Design review of a nanobody against a ComN-like regulator

The surface this nanobody covers is a mostly helical stretch of a ComN-like post-transcriptional regulator from Paenibacillaceae, where polar side chains sit among hydrophobic ones. Nothing here is measured in a lab: every structure is computed, and every effect on binding is a prediction.

Target sequence, possibly one domain of the protein: MNILPIHERLAELWTIRIRRQLTGDEQADFEHCLAVNAMHIRQLANLHNLSLIASMVQDVEWQHEICQRLEKLSGQPPGSPQT

Starting nanobody: QVQLQESGGGLVQAGGSLRLSCAASGRISSNDLFGWFRQAPGKEREFVAAVQWSDGTTYNADSVKGRFTISRDNAKNTVSLQMNSLKPEDTAVYYCAAIQRDFYSGSTNIYWGQGTQVTVSS

This is the structural model for those sequences.
């Protein structure tokens, strides 16, 4: 499982701010990372909502598309085709 | 949690138009998906259309593409379904639905309105 760069930067900035005030550039990075994360989470949430609909109507092609989009968006390793 | 009330159903002639409305109250999140499903007598519930609450992105079932348009109004907390070129096979009870993710459990849940009857006569 890959760690998203924005999450790694958020963790770093949080650790810094415990010890001192963030610089102006660091604060801007913090706010940028939060904005990107919010957009990322909204996209993930939408795909999970659509997954419920696709499952309820048994649309396998749509379920497959949603799974592919979830894998790309989450930054997870490519879905291992395990036999 | 979220409460949904449909309106706008009725009797219409084939080829006609009808606009359904769904008033949402209670818990609403920007990450919610709202939609319409329908159920004709003796048939299973069928997906019609959905809209993402935050940005208005829409999804339509193939059977209604080009004829039905879903939209939402964040200020009024309403979701609408404009139905054009209606056919007798569109006759059904139409349900408003809210698809919400529970952030604490990670589960996705669906909540339903009471339904509104649409009847398309030939």
């Amino acid at each position: 499982m890959n760690i998203l760069p924005i999450h790694e930067r958020l963790a770093e900035l949080w650790t810094i701010r415990i010890r001192r005030q963030l610089t102006g550039d660091e604060q801007a990075d913090f706010e940028h990372c939060l904005a990107v994360n919010a957009m990322h989470i909204r996209q993930l949430a939408n795909l999970h909502n659509l997954s419920l609909i696709a499952s309820m109507v048994q649309d396998v092609e749509w379920q497959h598309e949603i799974c592919q989009r979830l894998e790309k968006l989450s930054g997870q390793p490519p879905g291992s085709p395990q036999t | 949690q979220v409460q949904l009330q449909e309106s706008g159903g009725g009797l219409v002639q084939a080829g006609g138009s009808l606009r359904l409305s769904c008033a949402a109250s209670g818990r609403i999140s920007s990450n919610d998906l709202f939609g319409w499903f329908r159920q004709a007598p003796g048939k299973e519930r069928e997906f019609v259309a959905a809209v993402q609450w935050s940005d208005g992105t829409t999804y339509n079932a193939d059977s209604v593409k080009g004829r039905f348009t879903i939209s939402r109004d964040n200020a009024k907390n309403t979701v609408s379904l404009q139905m054009n070129s209606l056919k007798p096979e569109d006759t059904a009870v139409y349900y408003c639905a809210a698809i919400q993710r529970d952030f604490y459990s990670g589960s996705t849940n669906i909540y339903w309105g009471q339904g509104t009857q649409v009847t398309v006569s030939s």

Residues are numbered sequentially along each chain rather than by an antibody scheme. All mutations are in the binder, and each design is compared with the template, the best design so far. The starting nanobody is the first template. It has no reliable placement on the target, so its residues have no known contacts.

The first design is Y59→F, which removes the hydroxyl from a CDR2 tyrosine. The variant is predicted to bind about as well as the template, which is kept. Its placement is still uncertain, so this says little about what the hydroxyl could do at an interface.

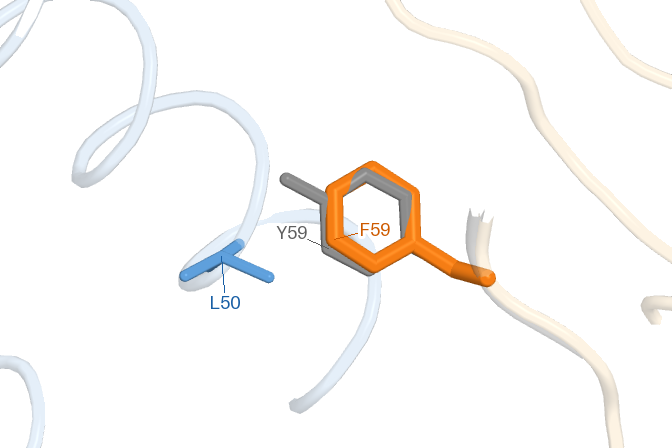
Y59→F near target L50, with the old binder laid onto the new pose, the old side chain in gray, the new one in orange and target residues in blue. Each close-up shows one of several predicted models, with close polar atoms joined by dashes; a bond that most other predictions lack is treated as absent in the text.

S30→N replaces a small polar residue in CDR1 with a somewhat larger one. There is reason to expect binding that is neither stronger nor weaker, and S30 stays. The swap is chemically mild, and no definite pose emerges.

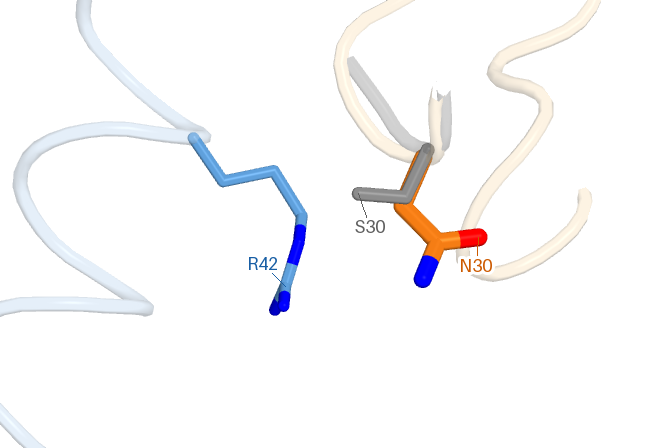
S30→N, shown with target R42.

R101→G strips a long, positively charged side chain from CDR3. The predicted affinity falls, and the mutation is dropped. There are no dependable contacts to consult, though glycine may loosen the loop while offering the target little surface.

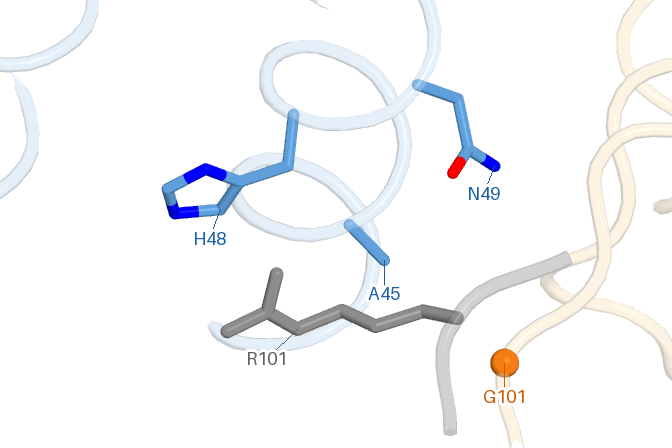
R101→G, shown with target A45, H48 and N49.

Y59→M and R101→N together trade the CDR2 ring for a flexible chain and the CDR3 charge for a short amide. The takeaway is that modelled binding deteriorates, so neither is kept. The binder remains unplaced, and the loss cannot be assigned to either mutation.

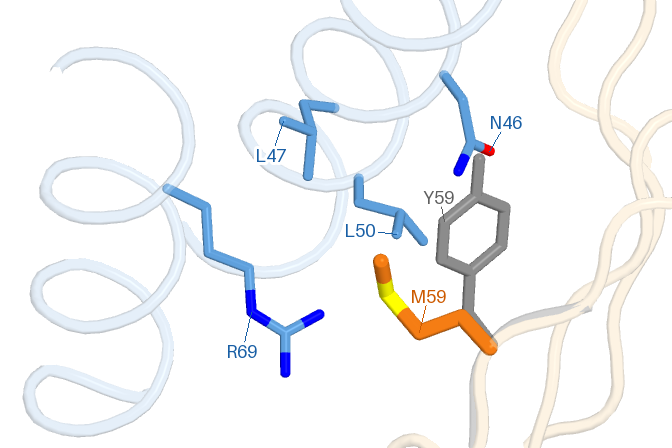
Y59→M with target N46, L47, L50 and R69, the old binder laid onto the new pose.

A50→Q puts a longer, polar side chain at the start of CDR2. This variant is predicted to bind less avidly than the template, and A50 is retained. Glutamine might crowd a spot that suits a small residue, but there is no trustworthy pose to check that against.

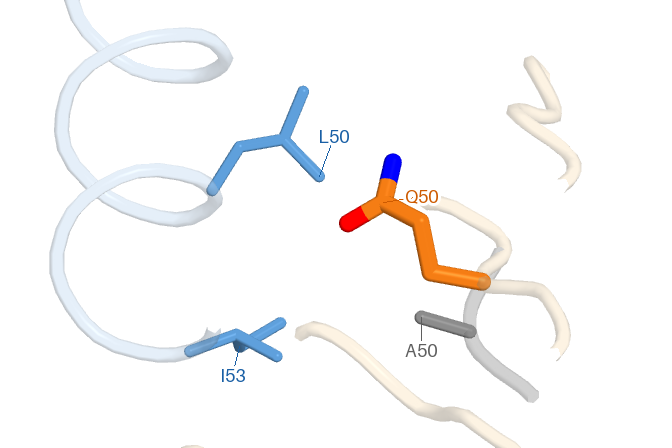
A50→Q, shown with target L50 and I53.

L33→F in CDR1 and T108→Y in CDR3 each introduce an aromatic ring. The pair can be expected to make binding weaker, and it is set aside. The added bulk does not settle the binder on the target, and either ring could be responsible.

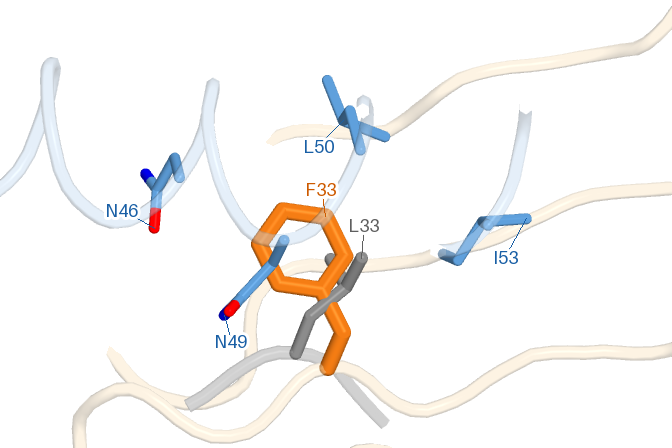
L33→F, shown with target N46, N49, L50 and I53.

L33→F is next combined with Y59→K, which puts a positive charge in CDR2. The computed affinity drops, leaving the template unchanged and the pose unresolved. Both designs with F33 fare worse, but each has a second mutation, so the case against it is only suggestive.

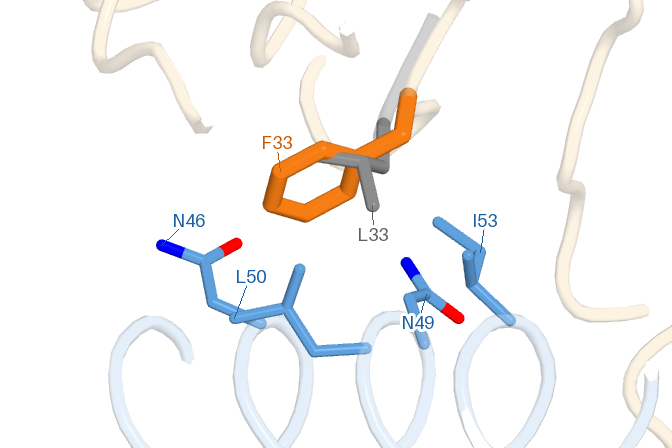
L33→F from the design with Y59→K, shown with target N46, N49, L50 and I53.

S54→G in CDR2 and I110→V in CDR3 each trim a side chain. Here predicted binding improves, and this design becomes the template. The binder now has a defined position, with V110 resting against target M56 and G54 making no consistent contact. Valine suits the hydrophobic methionine, and glycine may ease a turn in CDR2, but neither mutation is tested alone, so the gain belongs to the pair.

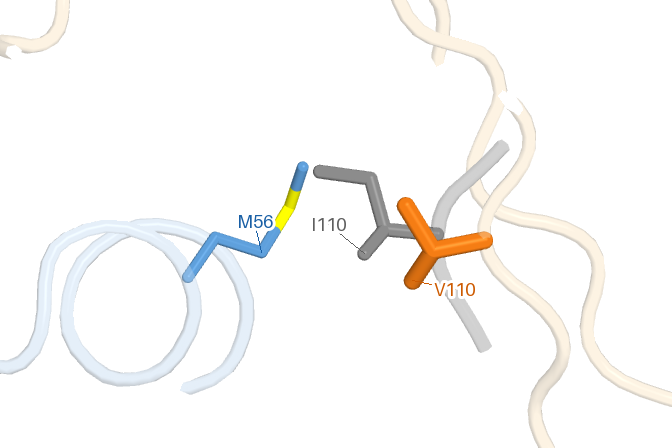
I110→V with target M56, the old binder laid onto the new pose.

Y59→Q alters a CDR2 residue that, in this template, hydrogen-bonds to target N46 and N49 and lies against both, as well as L50 and I53. The variant is expected to bind less avidly, and Y59 stays. The pose becomes uncertain again. Glutamine can form hydrogen bonds but lacks a broad ring to cover the leucine and isoleucine. A need for that ring would also fit the earlier tolerance of phenylalanine.

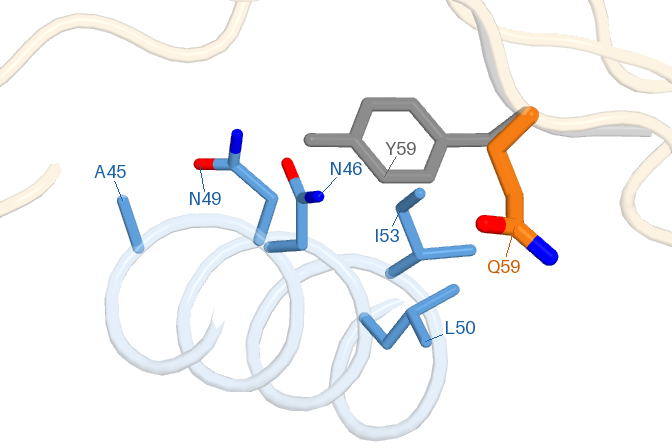
Y59→Q with target A45, N46, N49, L50 and I53, the variant laid onto the template's pose.

I99→W enlarges a CDR3 residue that touches target M56. There is reason to expect much weaker binding, and the mutation is rejected. The binder loses its defined placement, so no new contacts can be read. Tryptophan's double ring may be too large for the space between this part of the loop and the target helix.

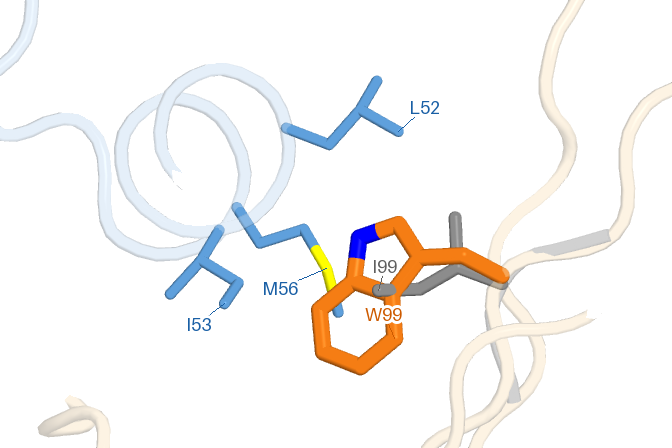
I99→W with target L52, I53 and M56, the variant laid onto the template's pose.

Y59→S and R101→K come together. The tyrosine spans target N46, N49, L50 and I53, while the arginine only grazes H48 and L52. The predicted affinity falls, the pose is no longer dependable, and the template stands. Loss of the ring is a plausible cause, given the glutamine result, but the lysine's part cannot be separated out.

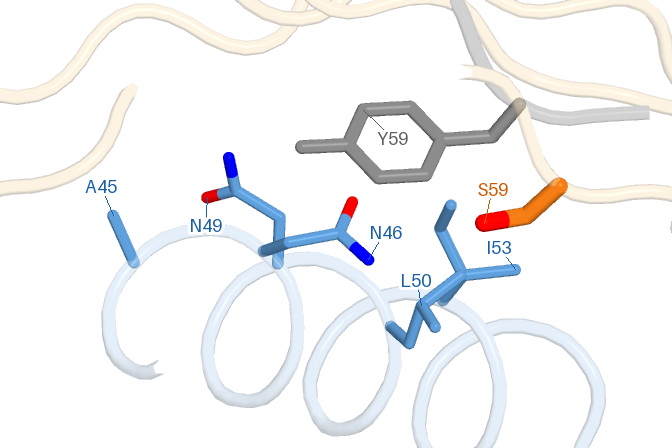
Y59→S, shown with target A45, N46, N49, L50 and I53.

R101→Y replaces that same arginine, with its slight contact with target H48 and L52, by an aromatic residue. The takeaway is that modelled binding improves, and this is the new template. Y101 sits against target A45 and H48 and makes a backbone hydrogen bond with N49. A flat ring probably covers the small alanine and the neighboring histidine better than a flexible, charged chain does.

The whole binder also shifts. In CDR1, N31 gains contact with target A45 and a backbone hydrogen bond with N49, and L33 reaches target L50. Framework F37 leaves target V57, while binder Y59 loses its packing against N46 and its hydrogen bond to N49. The gain may therefore reflect the new seating as well as the ring itself.

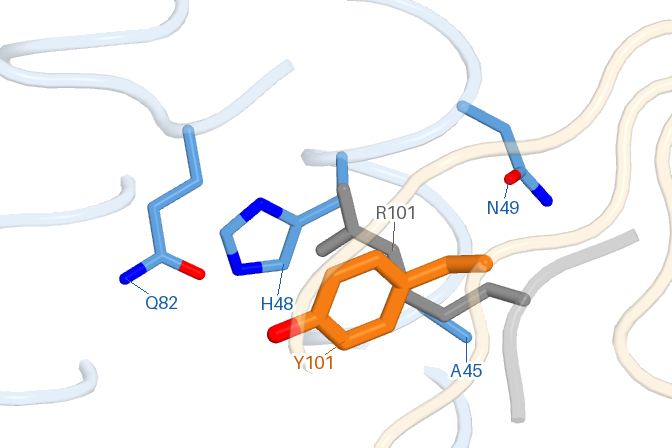
R101→Y with target A45, H48, N49 and Q82, the old binder laid onto the new pose.

G106→P stiffens CDR3 at a residue that has no regular contact with the target. The variant is predicted to bind about as well as the template, so G106 remains. Proline makes no lasting contact either, and the loop appears to tolerate the restriction without benefiting from it.

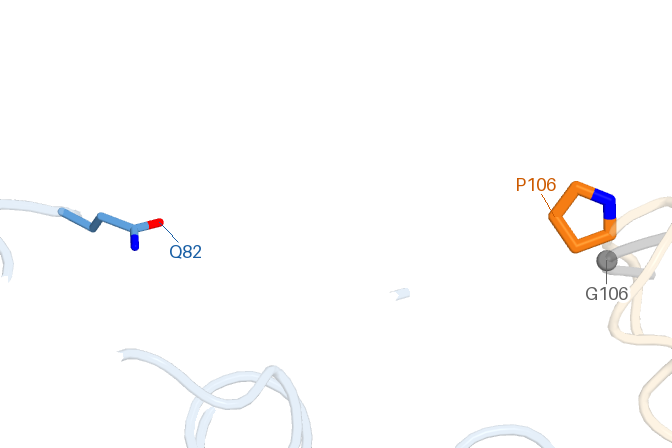
G106→P, shown with target Q82.

L33→I moves the branch point of a CDR1 side chain that lies against target N49 and L50. Binding is expected to be weaker, and leucine is kept. I33 holds both contacts and adds target I53, while binder F47 gains target V57 and Y59 gains W62. However, binder Q52 loses its contact with target N46, and Y59 loses its hydrogen bond to that residue. Branching closer to the backbone may nudge the binder out of its preferred fit, at a cost the added contacts do not repay.

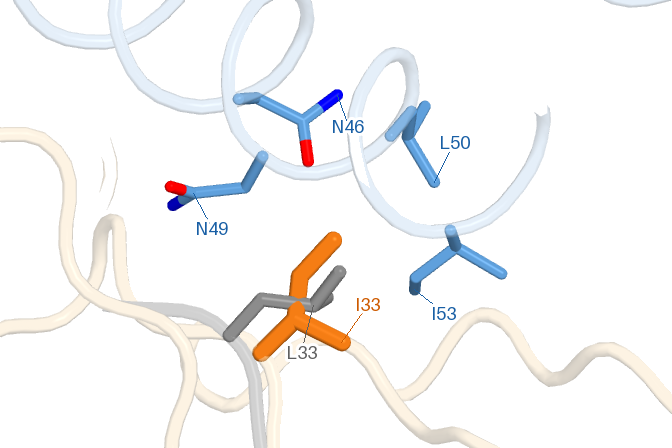
L33→I, shown with target N46, N49, L50 and I53.

I99→F changes a CDR3 residue that now touches target N49 and I53 and shares a backbone hydrogen bond with N49. The predicted affinity rises, and the design takes over as the template. F99 keeps those interactions and extends to target L52 and M56. Binder T108 gains a hydrogen bond to target N49, while N31 gives up its backbone bond there and V110 leaves target L52. A single ring seems to fill the hydrophobic patch formed by L52, I53 and M56 better than isoleucine. Tryptophan may overfill it, although that was tried on an earlier template with a different pose.

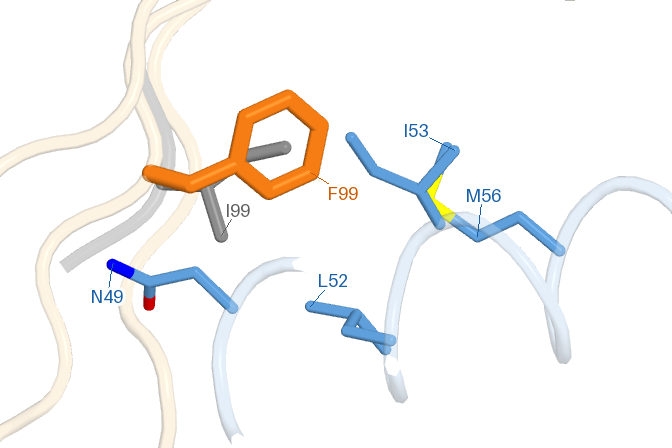
I99→F, shown with target N49, L52, I53 and M56.

F99→V shrinks the side chain that covers target N49, L52, I53 and M56. In this case computed binding deteriorates, and F99 stays. Valine keeps the backbone hydrogen bond and touches N49 and I53, but no longer reaches L52 or M56, which binder V110 picks up. Binder N31 regains its backbone bond with target N49 but loses R42, and T108 loses its bond to N49. V110 apparently cannot make up for the ring, which supports the idea that position 99 needs to fill the patch.

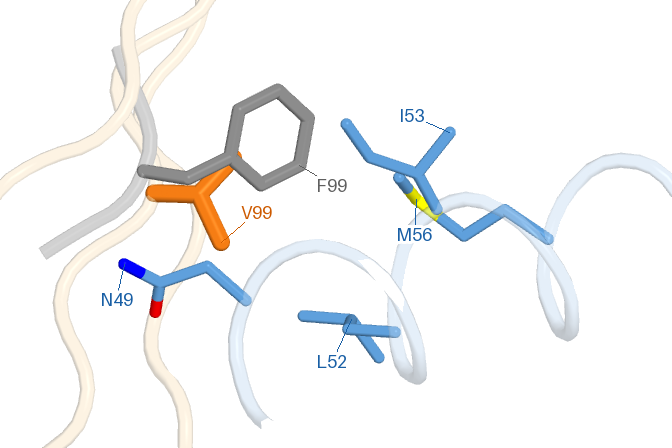
F99→V, shown with target N49, L52, I53 and M56.

L33→I is paired with T108→E. The leucine touches target N49 and L50, and the CDR3 threonine hydrogen-bonds to N49 and rests on L52. The variant is predicted to bind less avidly than the template, and neither mutation carries forward. I33 adds target N46, while E108 stays on L52 but turns to H48, touching it and hydrogen-bonding there instead of to N49. Elsewhere, binder F37 loses target I53, Q52 loses R42, and F47 trades W62 for V57, while Y59 gains W62 and N31 gains a backbone bond with N49. Since L33→I is unfavorable alone on the previous template, it could account for the decline, and the glutamate's own effect is unknown.

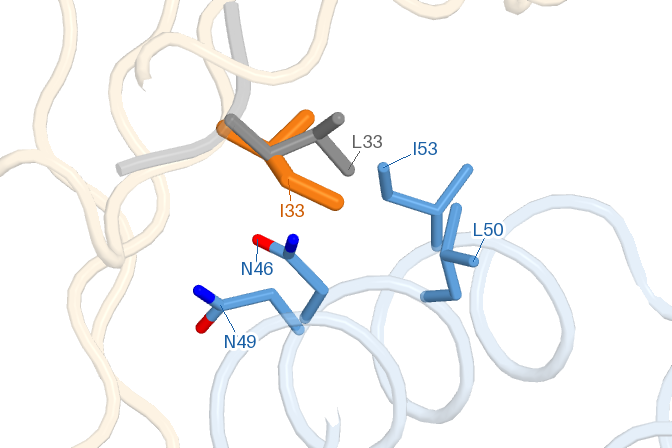
L33→I from the design with T108→E, shown with target N46, N49, L50 and I53.

Y101→F removes the hydroxyl from the CDR3 ring that covers target A45 and H48, at a residue that also has a backbone hydrogen bond with N49. There is reason to expect neither stronger nor weaker binding, and Y101 is retained. Phenylalanine reproduces all of these interactions, which suggests that the ring matters here and the hydroxyl adds little.

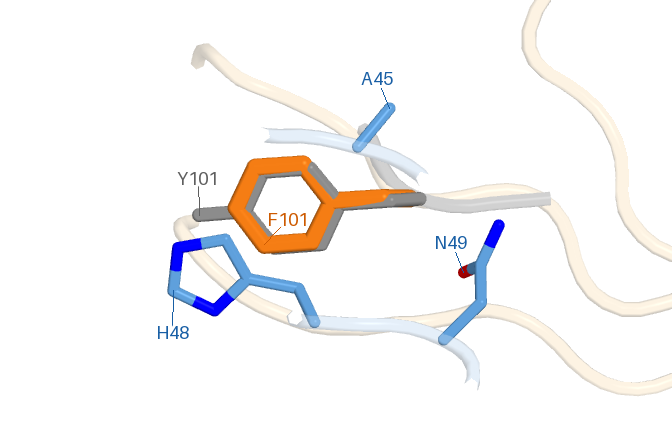
Y101→F, shown with target A45, H48 and N49.

N31→D puts a negative charge on a CDR1 residue that touches target R42 and A45. The predicted affinity falls, so N31 stays. D31 keeps both contacts and adds a backbone hydrogen bond with target N49, which binder T108 now packs against as well. The contacts do not explain the loss. No salt bridge to R42 appears, so one possibility is that the charge is partly shielded from water without gaining a partner.

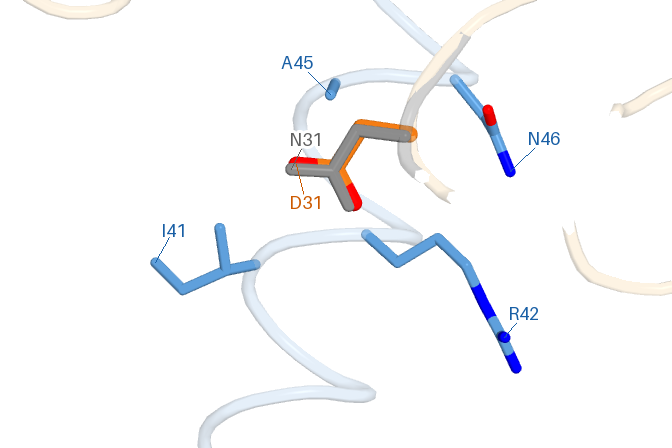
N31→D, shown with target I41, R42, A45 and N46.

The best design overall carries S54→G, I110→V, R101→Y and I99→F. It is predicted to bind far better than the starting nanobody, and its interface is modelled with confidence.

Final nanobody: QVQLQESGGGLVQAGGSLRLSCAASGRISSNDLFGWFRQAPGKEREFVAAVQWGDGTTYNADSVKGRFTISRDNAKNTVSLQMNSLKPEDTAVYYCAAFQYDFYSGSTNVYWGQGTQVTVSS

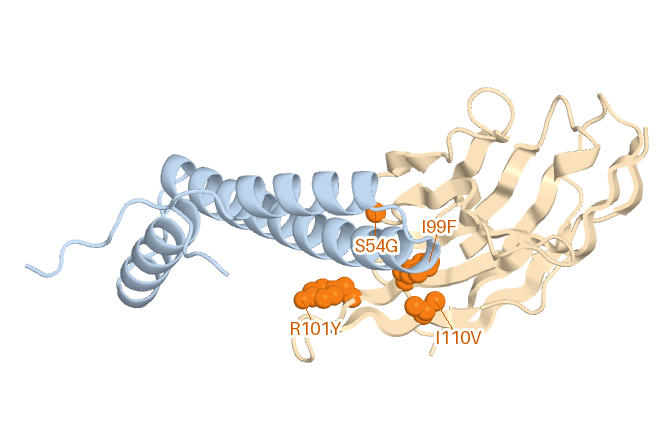
The whole final complex, with the target in pale blue, the binder in pale orange and the side chains that differ from the start as orange spheres.

The predictions favor a binder that lays aromatic rings along the target's helical surface from I41 to W62 and supplies hydrogen bonds to its asparagines, N46 and N49. In CDR3, position 99 does best as phenylalanine, covering target L52, I53 and M56, and position 101 as tyrosine or phenylalanine, covering A45 and H48. Both make backbone hydrogen bonds with target N49, to which binder T108 also bonds. In CDR2, position 59 appears to need a ring, with tyrosine lying on target L50 and bonding to N46. In CDR1, leucine is preferred at 33, against target N49 and L50, and neutral asparagine at 31, beside R42 and A45.

Several unmutated binder residues complete the modelled interface, though their importance is untested. F103 covers target I41, L44 and A45, Q52 meets R42 and N46, and framework F37, F47 and W112 together cover I53, M56 and W62. G54 and V110 are best kept as a pair, although neither is a regular contact in the final model.

The predictions argue against tryptophan or valine at binder position 99, glycine at 101, isoleucine at 33, aspartate at 31, glutamine at 50 and giving up the ring at 59. Several of those designs add contacts and still fare worse, so what this surface seems to reward is a side chain of suitable size and shape that leaves its neighbors well seated.